# Reshaping a nanobody against an EexN family lipoprotein

A glycine, the one amino acid without a side chain, sits in the helical surface of our target, an EexN family lipoprotein from Enterobacterales. The site around it mixes oily isoleucines and methionines with polar and charged residues.

Target sequence: MKNYIVLIATFFLSACDSSYSVSDFTGNHELMGKWIIKCQKVTNPSDTIIENCQNLQKAQMQEIDKETDDIIKNMGKKRY

Starting nanobody: EVQLVESGGGLVQAGGSLRLSCVASGINISRLGVAWYRQPPGNERDWVATIALDVTDYADSVKGRFTVSRDNAKNTLYLQMNSLEPEDTATYYCWDAFDNIWGQGTLVTVSS

Modelled complex:
């Protein structure tokens, strides 16, 4: 008998969150911005969401460190 | 060290407008998610709006009336509040979730 049980199998595809690496975030500021907001709001996150929010935080730290280095280099260059 | 300082609060009549400012020092806010929260008298602190890089988001209660923006040259976050209602009366805070730093708040009172 064809039945409604097949519908349950298709639900797996709609529930999956994509996984993102640190480099996925640093390469895409729209993705970073969306996940910055999502990670502030999420309650009871899945393992995938936890990992994404951790990788996002690492990507944010890398961009802050790079910006700090650029500021220091610019201050030094003014003295020439 | 990181500091956030809110200003621009005050008394305004219902239907009026007000612009809040949050000046950051010790960090560059252009790369961070920075948010506005508000605490109505006797209530919990509620999220209002966030700007994160190129993305903005708003609480349903303020959509279409409030606009968050930033001026990277001044390292300042703004909240433009239009069509103000008495229910918008609260102390407004800016928040840097990355460093977990709050400002001291600025009081907005909307009279009927």
């Amino acid at each position: 008998m064809k039945n409604y049980i097949v519908l349950i199998a298709t639900f797996f595809l709609s529930a999956c969150d994509s996984s993102y690496s640190v480099s996925d975030f640093t390469g895409n500021h729209e993705l970073m911005g969306k996940w910055i907001i999502k990670c502030q709001k999420v309650t009871n996150p899945s393992d995938t969401i936890i990992e994404n929010c951790q990788n996002l935080q690492k990507a944010q730290m890398q961009e802050i460190d790079k910006e700090t280095d650029d500021i220091i280099k610019n201050m030094g260059k003014k003295r020439y | 060290e990181v500091q956030l300082v809110e200003s621009g609060g005050g008394l305004v009549q219902a239907g009026g407008s007000l612009r809040l400012s949050c000046v950051a020092s010790g960090i560059n806010i252009s790369r961070l998610g920075v948010a506005w929260y508000r605490q109505p008298p006797g209530n919990e602190r509620d999220w209002v709006a966030t700007i994160a890089l190129d993305v903005t988001d708003y609480a349903d209660s303020v959509k279409g009336r409030f606009t968050v923006s930033r001026d990277n040259a001044k390292n300042t976050l703004y909240l433009q509040m239009n069509s103000l209602e008495p229910e918008d009366t609260a102390t407004y805070y800016c928040w840097d979730a990355f460093d977990n730093i709050w400002g001291q708040g600025t009081l907005v009172t909307v009279s009927s």

Every structure and every effect on binding described here was computed, not measured. Residues are numbered sequentially along each chain, not by an antibody scheme.

In the starting model, the binder's CDR2 loop covered that glycine, Gly33, and its neighbours Ile36 and Ile37. CDR3 met the target's Gln40, Gln60, Met61 and Ile64, while CDR1 reached His29 and Glu67. A script chose the swaps, making each variant from the best design so far, the incumbent.

## A52R

I'd call A52R a heavy loser for predicted binding. The binder's Ala52 had nestled against the target's Gly33, Ile36 and Ile37, and with arginine there the nanobody found no reliable placement. The hollow over a glycine probably could not hold such a long, charged side chain.

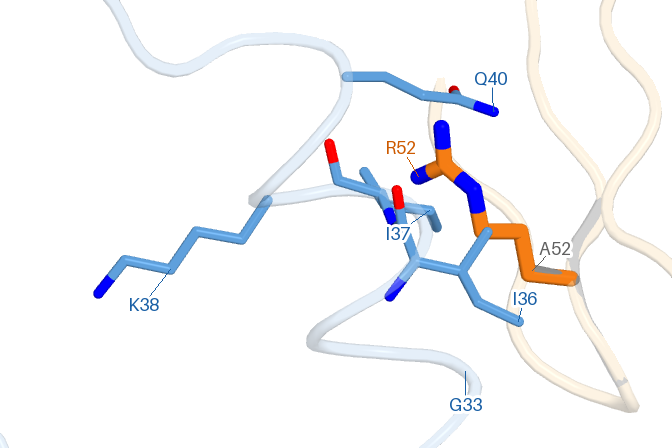
A52R laid onto the earlier pose near Gly33, Ile36 and Ile37, with the old side chain gray, the new one orange and target residues blue. These views use one predicted model apiece and draw its polar contacts as dashes; the text counts only contacts that most of the models share.

## A52L

The A52L variant looked like a worse binder than the incumbent in the model, and its position was uncertain. Leucine is oily enough to suit the target's isoleucines, so size was the likelier problem.

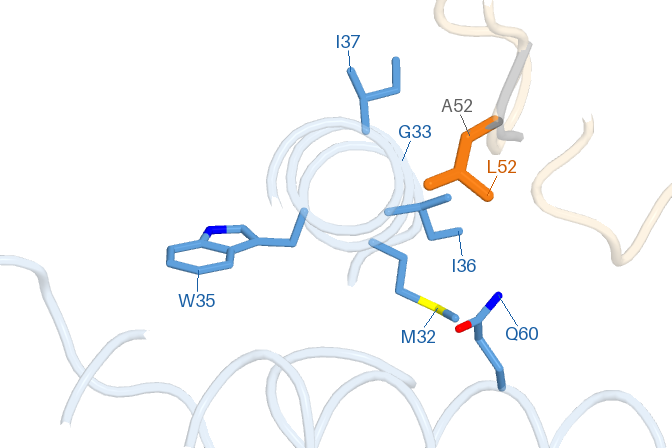
A52L laid onto the earlier pose, beside target Gly33, Ile36 and Ile37.

## R31K

My guess from the prediction is that R31K left binding unchanged. The binder's Arg31 had hydrogen-bonded to the target's His29, whereas lysine leaned on Glu67. That seemed an even trade, and the swap was not kept.

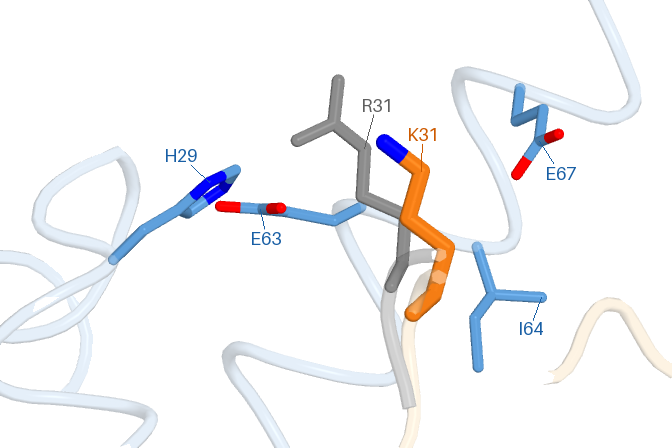
R31K with target His29, Glu63, Ile64 and Glu67.

## V55K

With V55K swapped in, the binder ended up with weaker predicted binding. Its Val55 had rested on the target's Gly33, Lys34 and Ile37, but the variant had no dependable pose. Lysine may have spoiled that packing while bringing a like charge near Lys34.

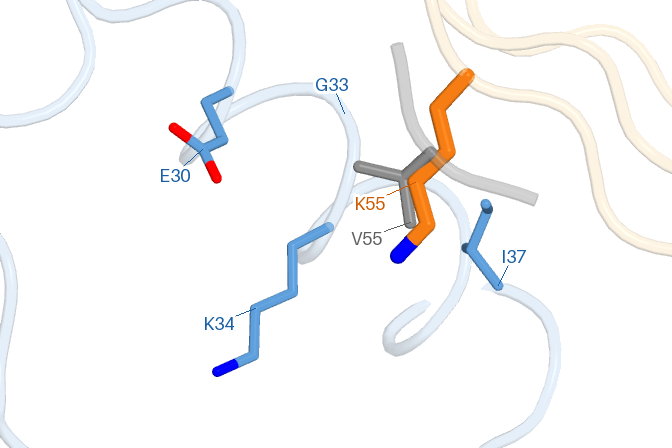
V55K with target Glu30, Gly33, Lys34 and Ile37.

## N28R/F98E

I'd call N28R/F98E a loser for modelled binding. The binder's Asn28 had hydrogen-bonded to the target's Glu67, and its Phe98 had lain against Gln60, Met61 and Ile64. The new contacts were too uncertain to read. A charge on that largely oily patch could have been costly, though this variant could not separate the swaps.

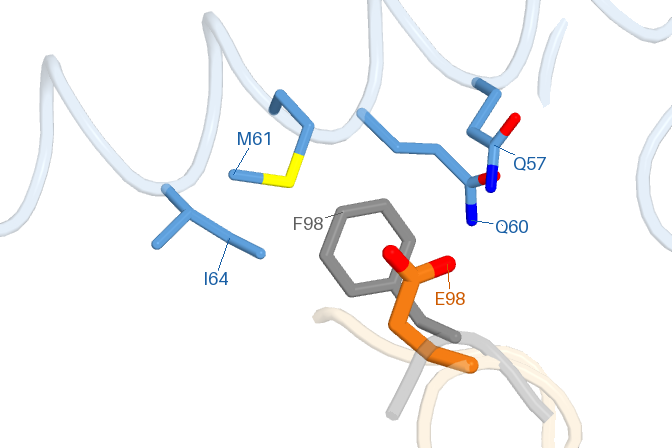
F98E with target Gln57, Gln60, Met61 and Ile64.

## S30D/D57N

The S30D/D57N variant looked weaker than the incumbent in the prediction, with no convincing fit. The binder's Ser30 had lacked a steady partner, but its Asp57 had touched the target's Ile37 and formed a salt bridge with Lys41. Neutral asparagine cannot make that bridge, although the new acid at position 30 may also have mattered.

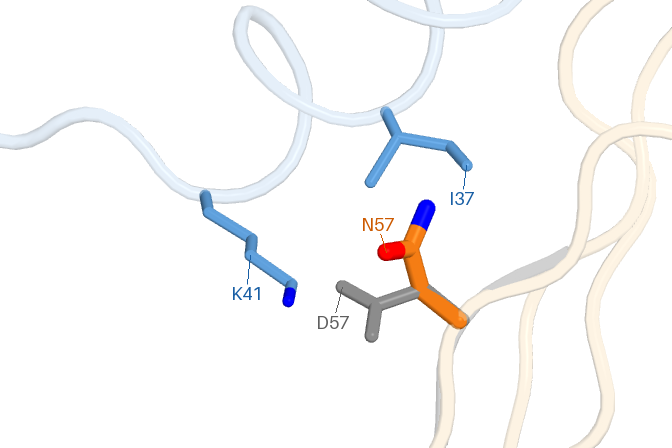
D57N laid onto the earlier pose, beside target Ile37 and Lys41.

## D54E

My reading of the model is that D54E made no real difference to binding. Either acid only grazed the target's His29, so the extra length apparently had little to work with.

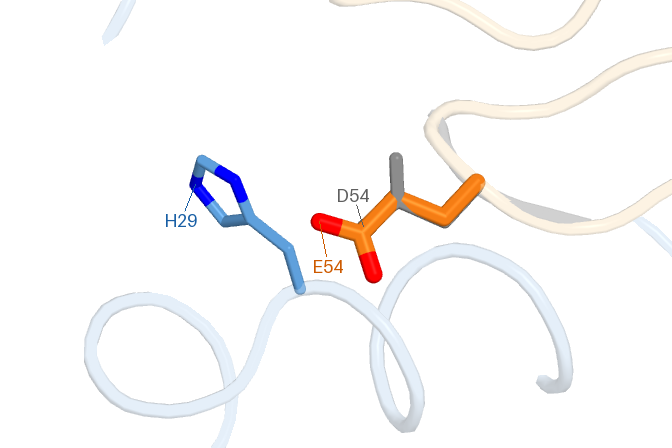
D54E beside target His29.

## L53I/F98H

With L53I/F98H swapped in, the nanobody was predicted to bind much like the incumbent. Its Ile53 kept leucine's contacts with the target's His29, Met32, Gly33 and Ile36. Its His98 held only Met61, while the backbone of its Arg31 gained a hydrogen bond to Gln60. Gains and losses may have cancelled, and neither swap was kept.

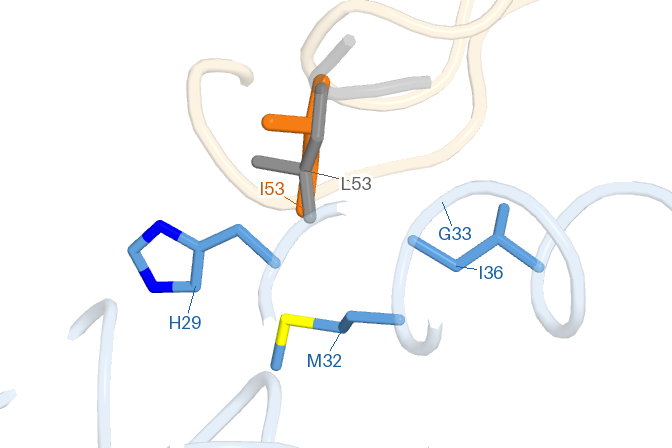
L53I with target His29, Met32, Gly33 and Ile36.

## A52N

I'd call A52N a predicted loser for binding. Alanine's fit over the target's Gly33 gave way to an unsettled pose. Charged, oily and polar replacements had now all fared worse, pointing to their shared feature, extra bulk.

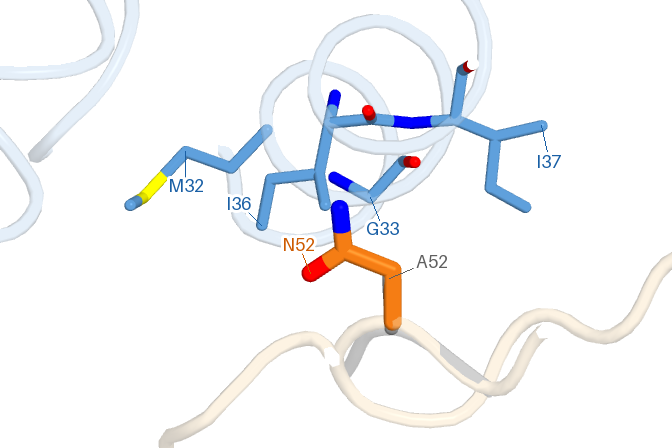
A52N laid onto the earlier pose, beside target Met32, Gly33, Ile36 and Ile37.

## D57P

The D57P variant looked like a poorer binder in the model and could not be placed with confidence. Proline lacks the charge that had paired the binder's Asp57 with the target's Lys41, and its ring may also have strained the backbone.

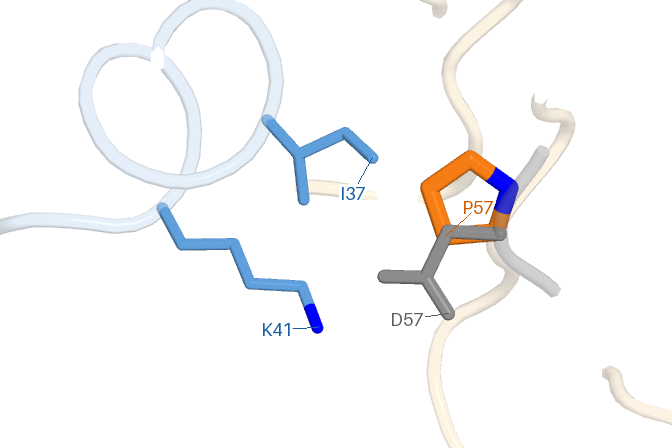
D57P with target Ile37 and Lys41.

## T50L

My guess, following the prediction, is that T50L weakened binding. The binder's Thr50 had pressed against the target's Ile37 and hydrogen-bonded to Gln40, while the variant yielded no trustworthy pose. Leucine is larger and has no hydroxyl, and either difference could have been responsible.

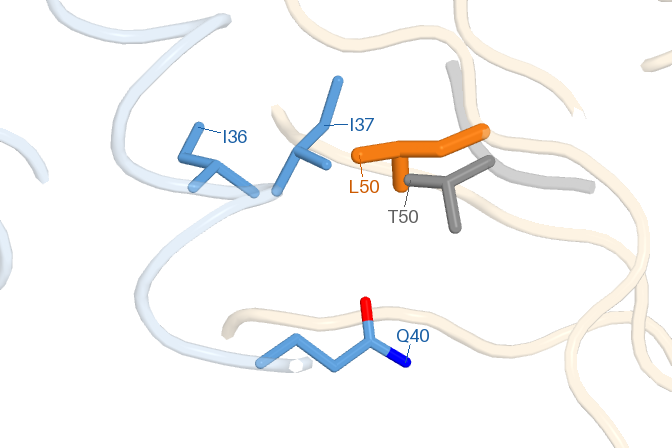
T50L with target Ile36, Ile37 and Gln40.

## D54N/T56N

With D54N/T56N swapped in, computed binding ended up about level. The binder's Asn54 brushed the target's Glu30 as well as His29, and its Asn56 skimmed Ile37 as threonine had. Both positions seemed peripheral, and the starting design remained the incumbent.

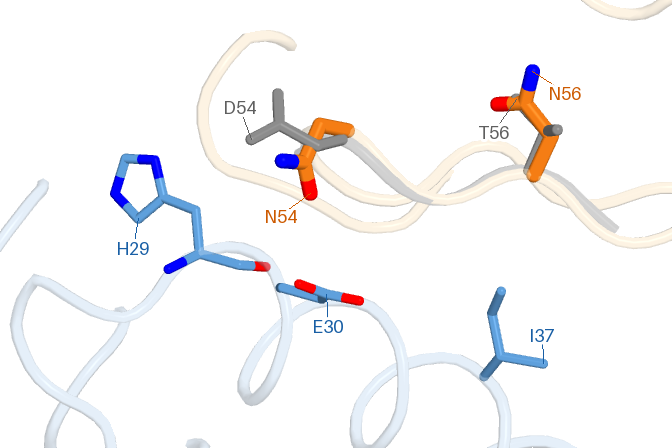
D54N/T56N with target His29, Glu30 and Ile37.

## N28R/R31K

I'd call N28R/R31K a winner for predicted binding, and it became the incumbent. The binder's Arg28 replaced asparagine's hydrogen bond to the target's Glu67 with a salt bridge and also reached Ile71. Position 31 left His29: the lysine lay against Glu63 and Ile64, formed a salt bridge with Glu63 and made a backbone hydrogen bond to Gln60. The binder's Ser30 gained a hydrogen bond to Glu67.

CDR1 now matched positive charges to acids one helical turn apart. R31K alone had been neutral, and N28R had lost alongside F98E, so the gain may have come from Arg28 or from the pair cooperating.

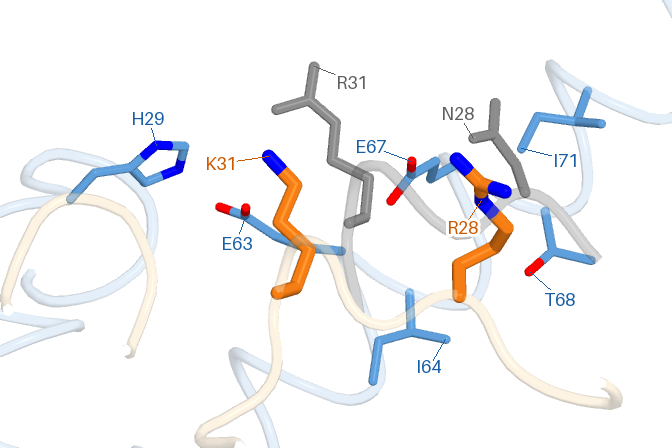
N28R/R31K with target His29, Glu63, Ile64, Glu67 and Ile71.

## D99Y

The D99Y variant looked like a better binder than the incumbent in the model, and was carried forward. The binder's Asp99 had made no lasting contact, and tyrosine merely grazed the target's Ile64. Elsewhere, the binder's Val55 picked up Glu30. These small changes hardly explain the gain, though shedding a negative charge near an acidic helix might have helped.

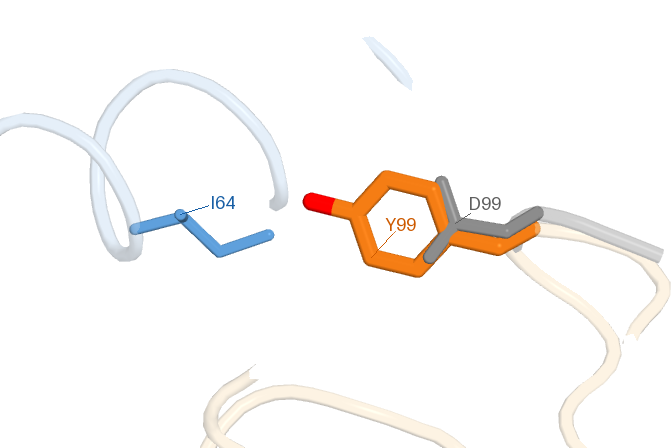
D99Y beside target Ile64.

## K31D/L32K

My guess from the computation is that K31D/L32K weakened binding sharply. The binder's Asp31 lost lysine's contacts, including the salt bridge to the target's Glu63, which it may have repelled. Position 32 gave up oily packing on Ile64, its lysine engaging Gln60 and Glu67 instead. The binder's Ser30 also let go of Glu67, and its Phe98 of Gln57. A new salt bridge from Lys32 to Glu67 and contact between the binder's Leu53 and Ile36 evidently did not compensate.

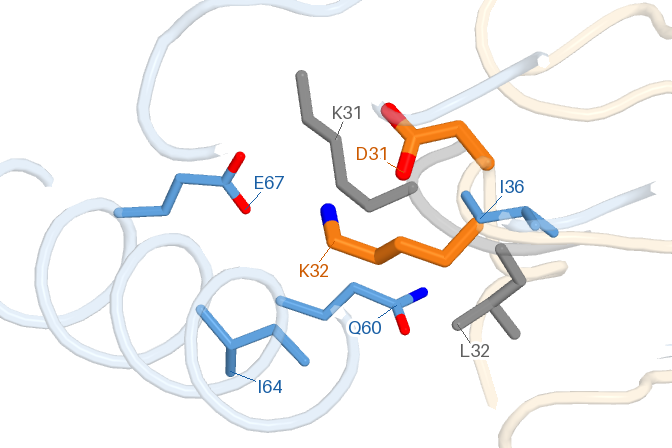
K31D/L32K with the old binder laid onto the new pose, near target Ile36, Gln60, Ile64 and Glu67.

## I29L

With I29L swapped in, the nanobody ended up a weaker binder in the prediction. Neither side chain touched the target consistently, so the contacts offer no explanation. Perhaps the binder's Ile29 supported the shape of CDR1 from within.

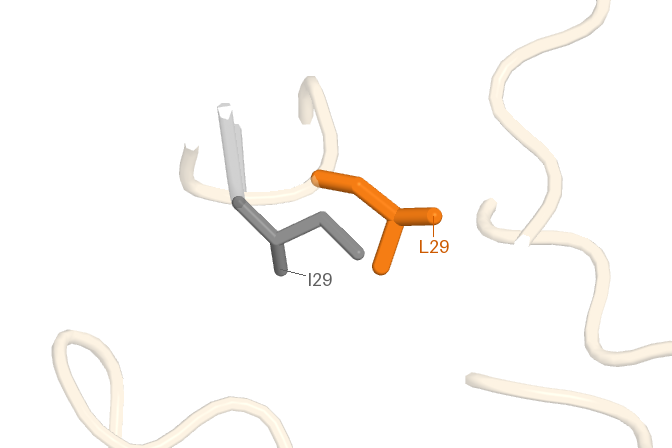
I29L, with no target residue close enough to draw.

## L53F

I'd call L53F a winner for modelled binding, and it was kept. In the incumbent, the binder's Leu53 had rested only on the target's His29 and Met32. Phenylalanine held both and added Ile36, its broad ring plausibly covering this patch better. The binder's Lys31 also regained contact with Ile64, while its Ala52 lost Ile37 and its Val55 lost Glu30.

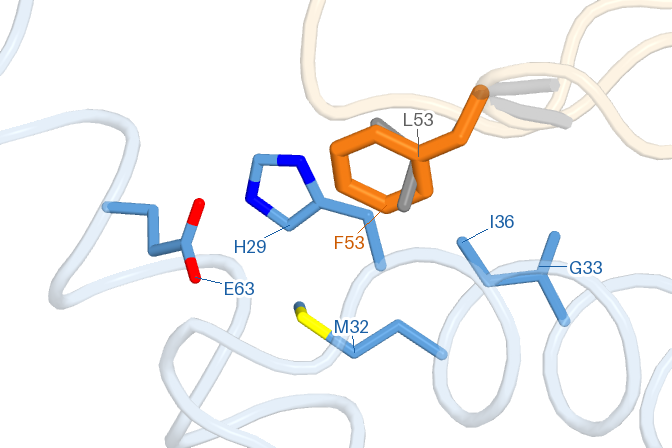
L53F with target His29, Met32, Gly33 and Ile36.

## R28T/F98E

The R28T/F98E variant looked like a far worse binder than the incumbent in the prediction. The binder's Thr28 scarcely reached the target's Glu67, losing both the salt bridge and Ile71. Its Glu98 retained Met61 but lost Gln57, Gln60 and Ile64. Both swaps stripped contacts from the same stretch of target, so neither can take sole blame.

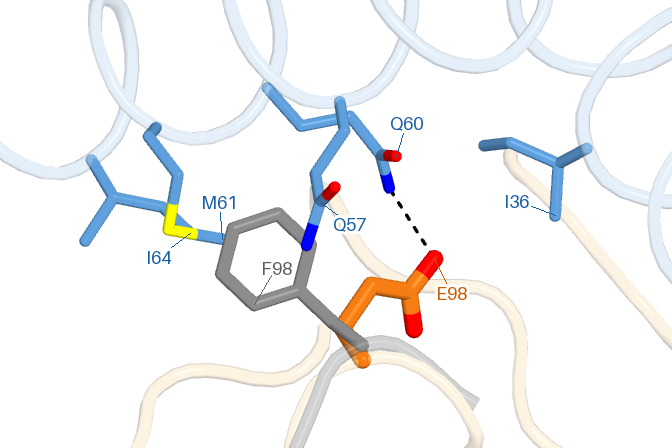
F98E with target Ile36, Gln57, Gln60, Met61 and Ile64.

## The final design: N28R/R31K/L53F/D99Y

The best design carried these four swaps and was predicted to bind far better than the start, with a confidently modelled interface.

Final sequence: EVQLVESGGGLVQAGGSLRLSCVASGIRISKLGVAWYRQPPGNERDWVATIAFDVTDYADSVKGRFTVSRDNAKNTLYLQMNSLEPEDTATYYCWDAFYNIWGQGTLVTVSS

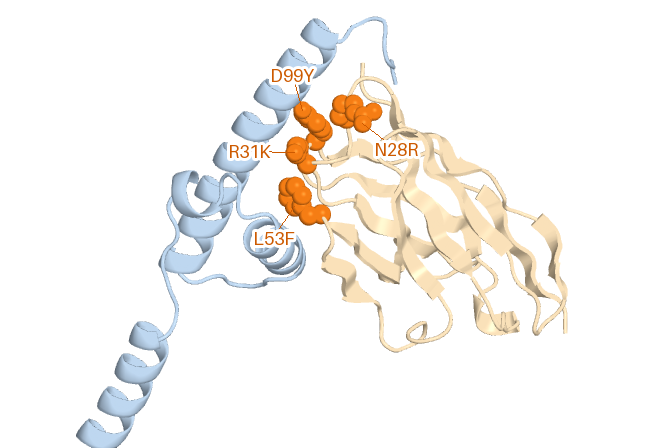
The final complex, with the target pale blue, the binder pale orange and the side chains changed from the start as orange spheres.

## What this target wants

Around the target's Gly33, the predictions favored a close fit: tiny alanine at binder position 52, compact valine at 55, and phenylalanine at 53 spreading over His29, Met32 and Ile36. Further along, they favored the binder's Thr50 hydrogen-bonding to Gln40 and its Asp57 pairing with Lys41. The binder's Trp47, Trp95 and Ala97 also packed there but were never varied.

Facing the target's Glu63 and Glu67, the models preferred positive side chains at binder positions 31 and 28, supported by Ser30. The target's Ile64 was covered by the binder's oily Leu32 and Phe98, though histidine at 98 was tolerated alongside L53I. Tyrosine at 99 and isoleucine at 29 were favored for less evident reasons, while 54 and 56 accepted modest polar swaps.

The predictions argued against extra bulk at 52, leucine at 50, lysine at 55 and losing the acid at 57. Every variant that put an acid at 30, 31 or 98 also fared worse, although each carried a second swap.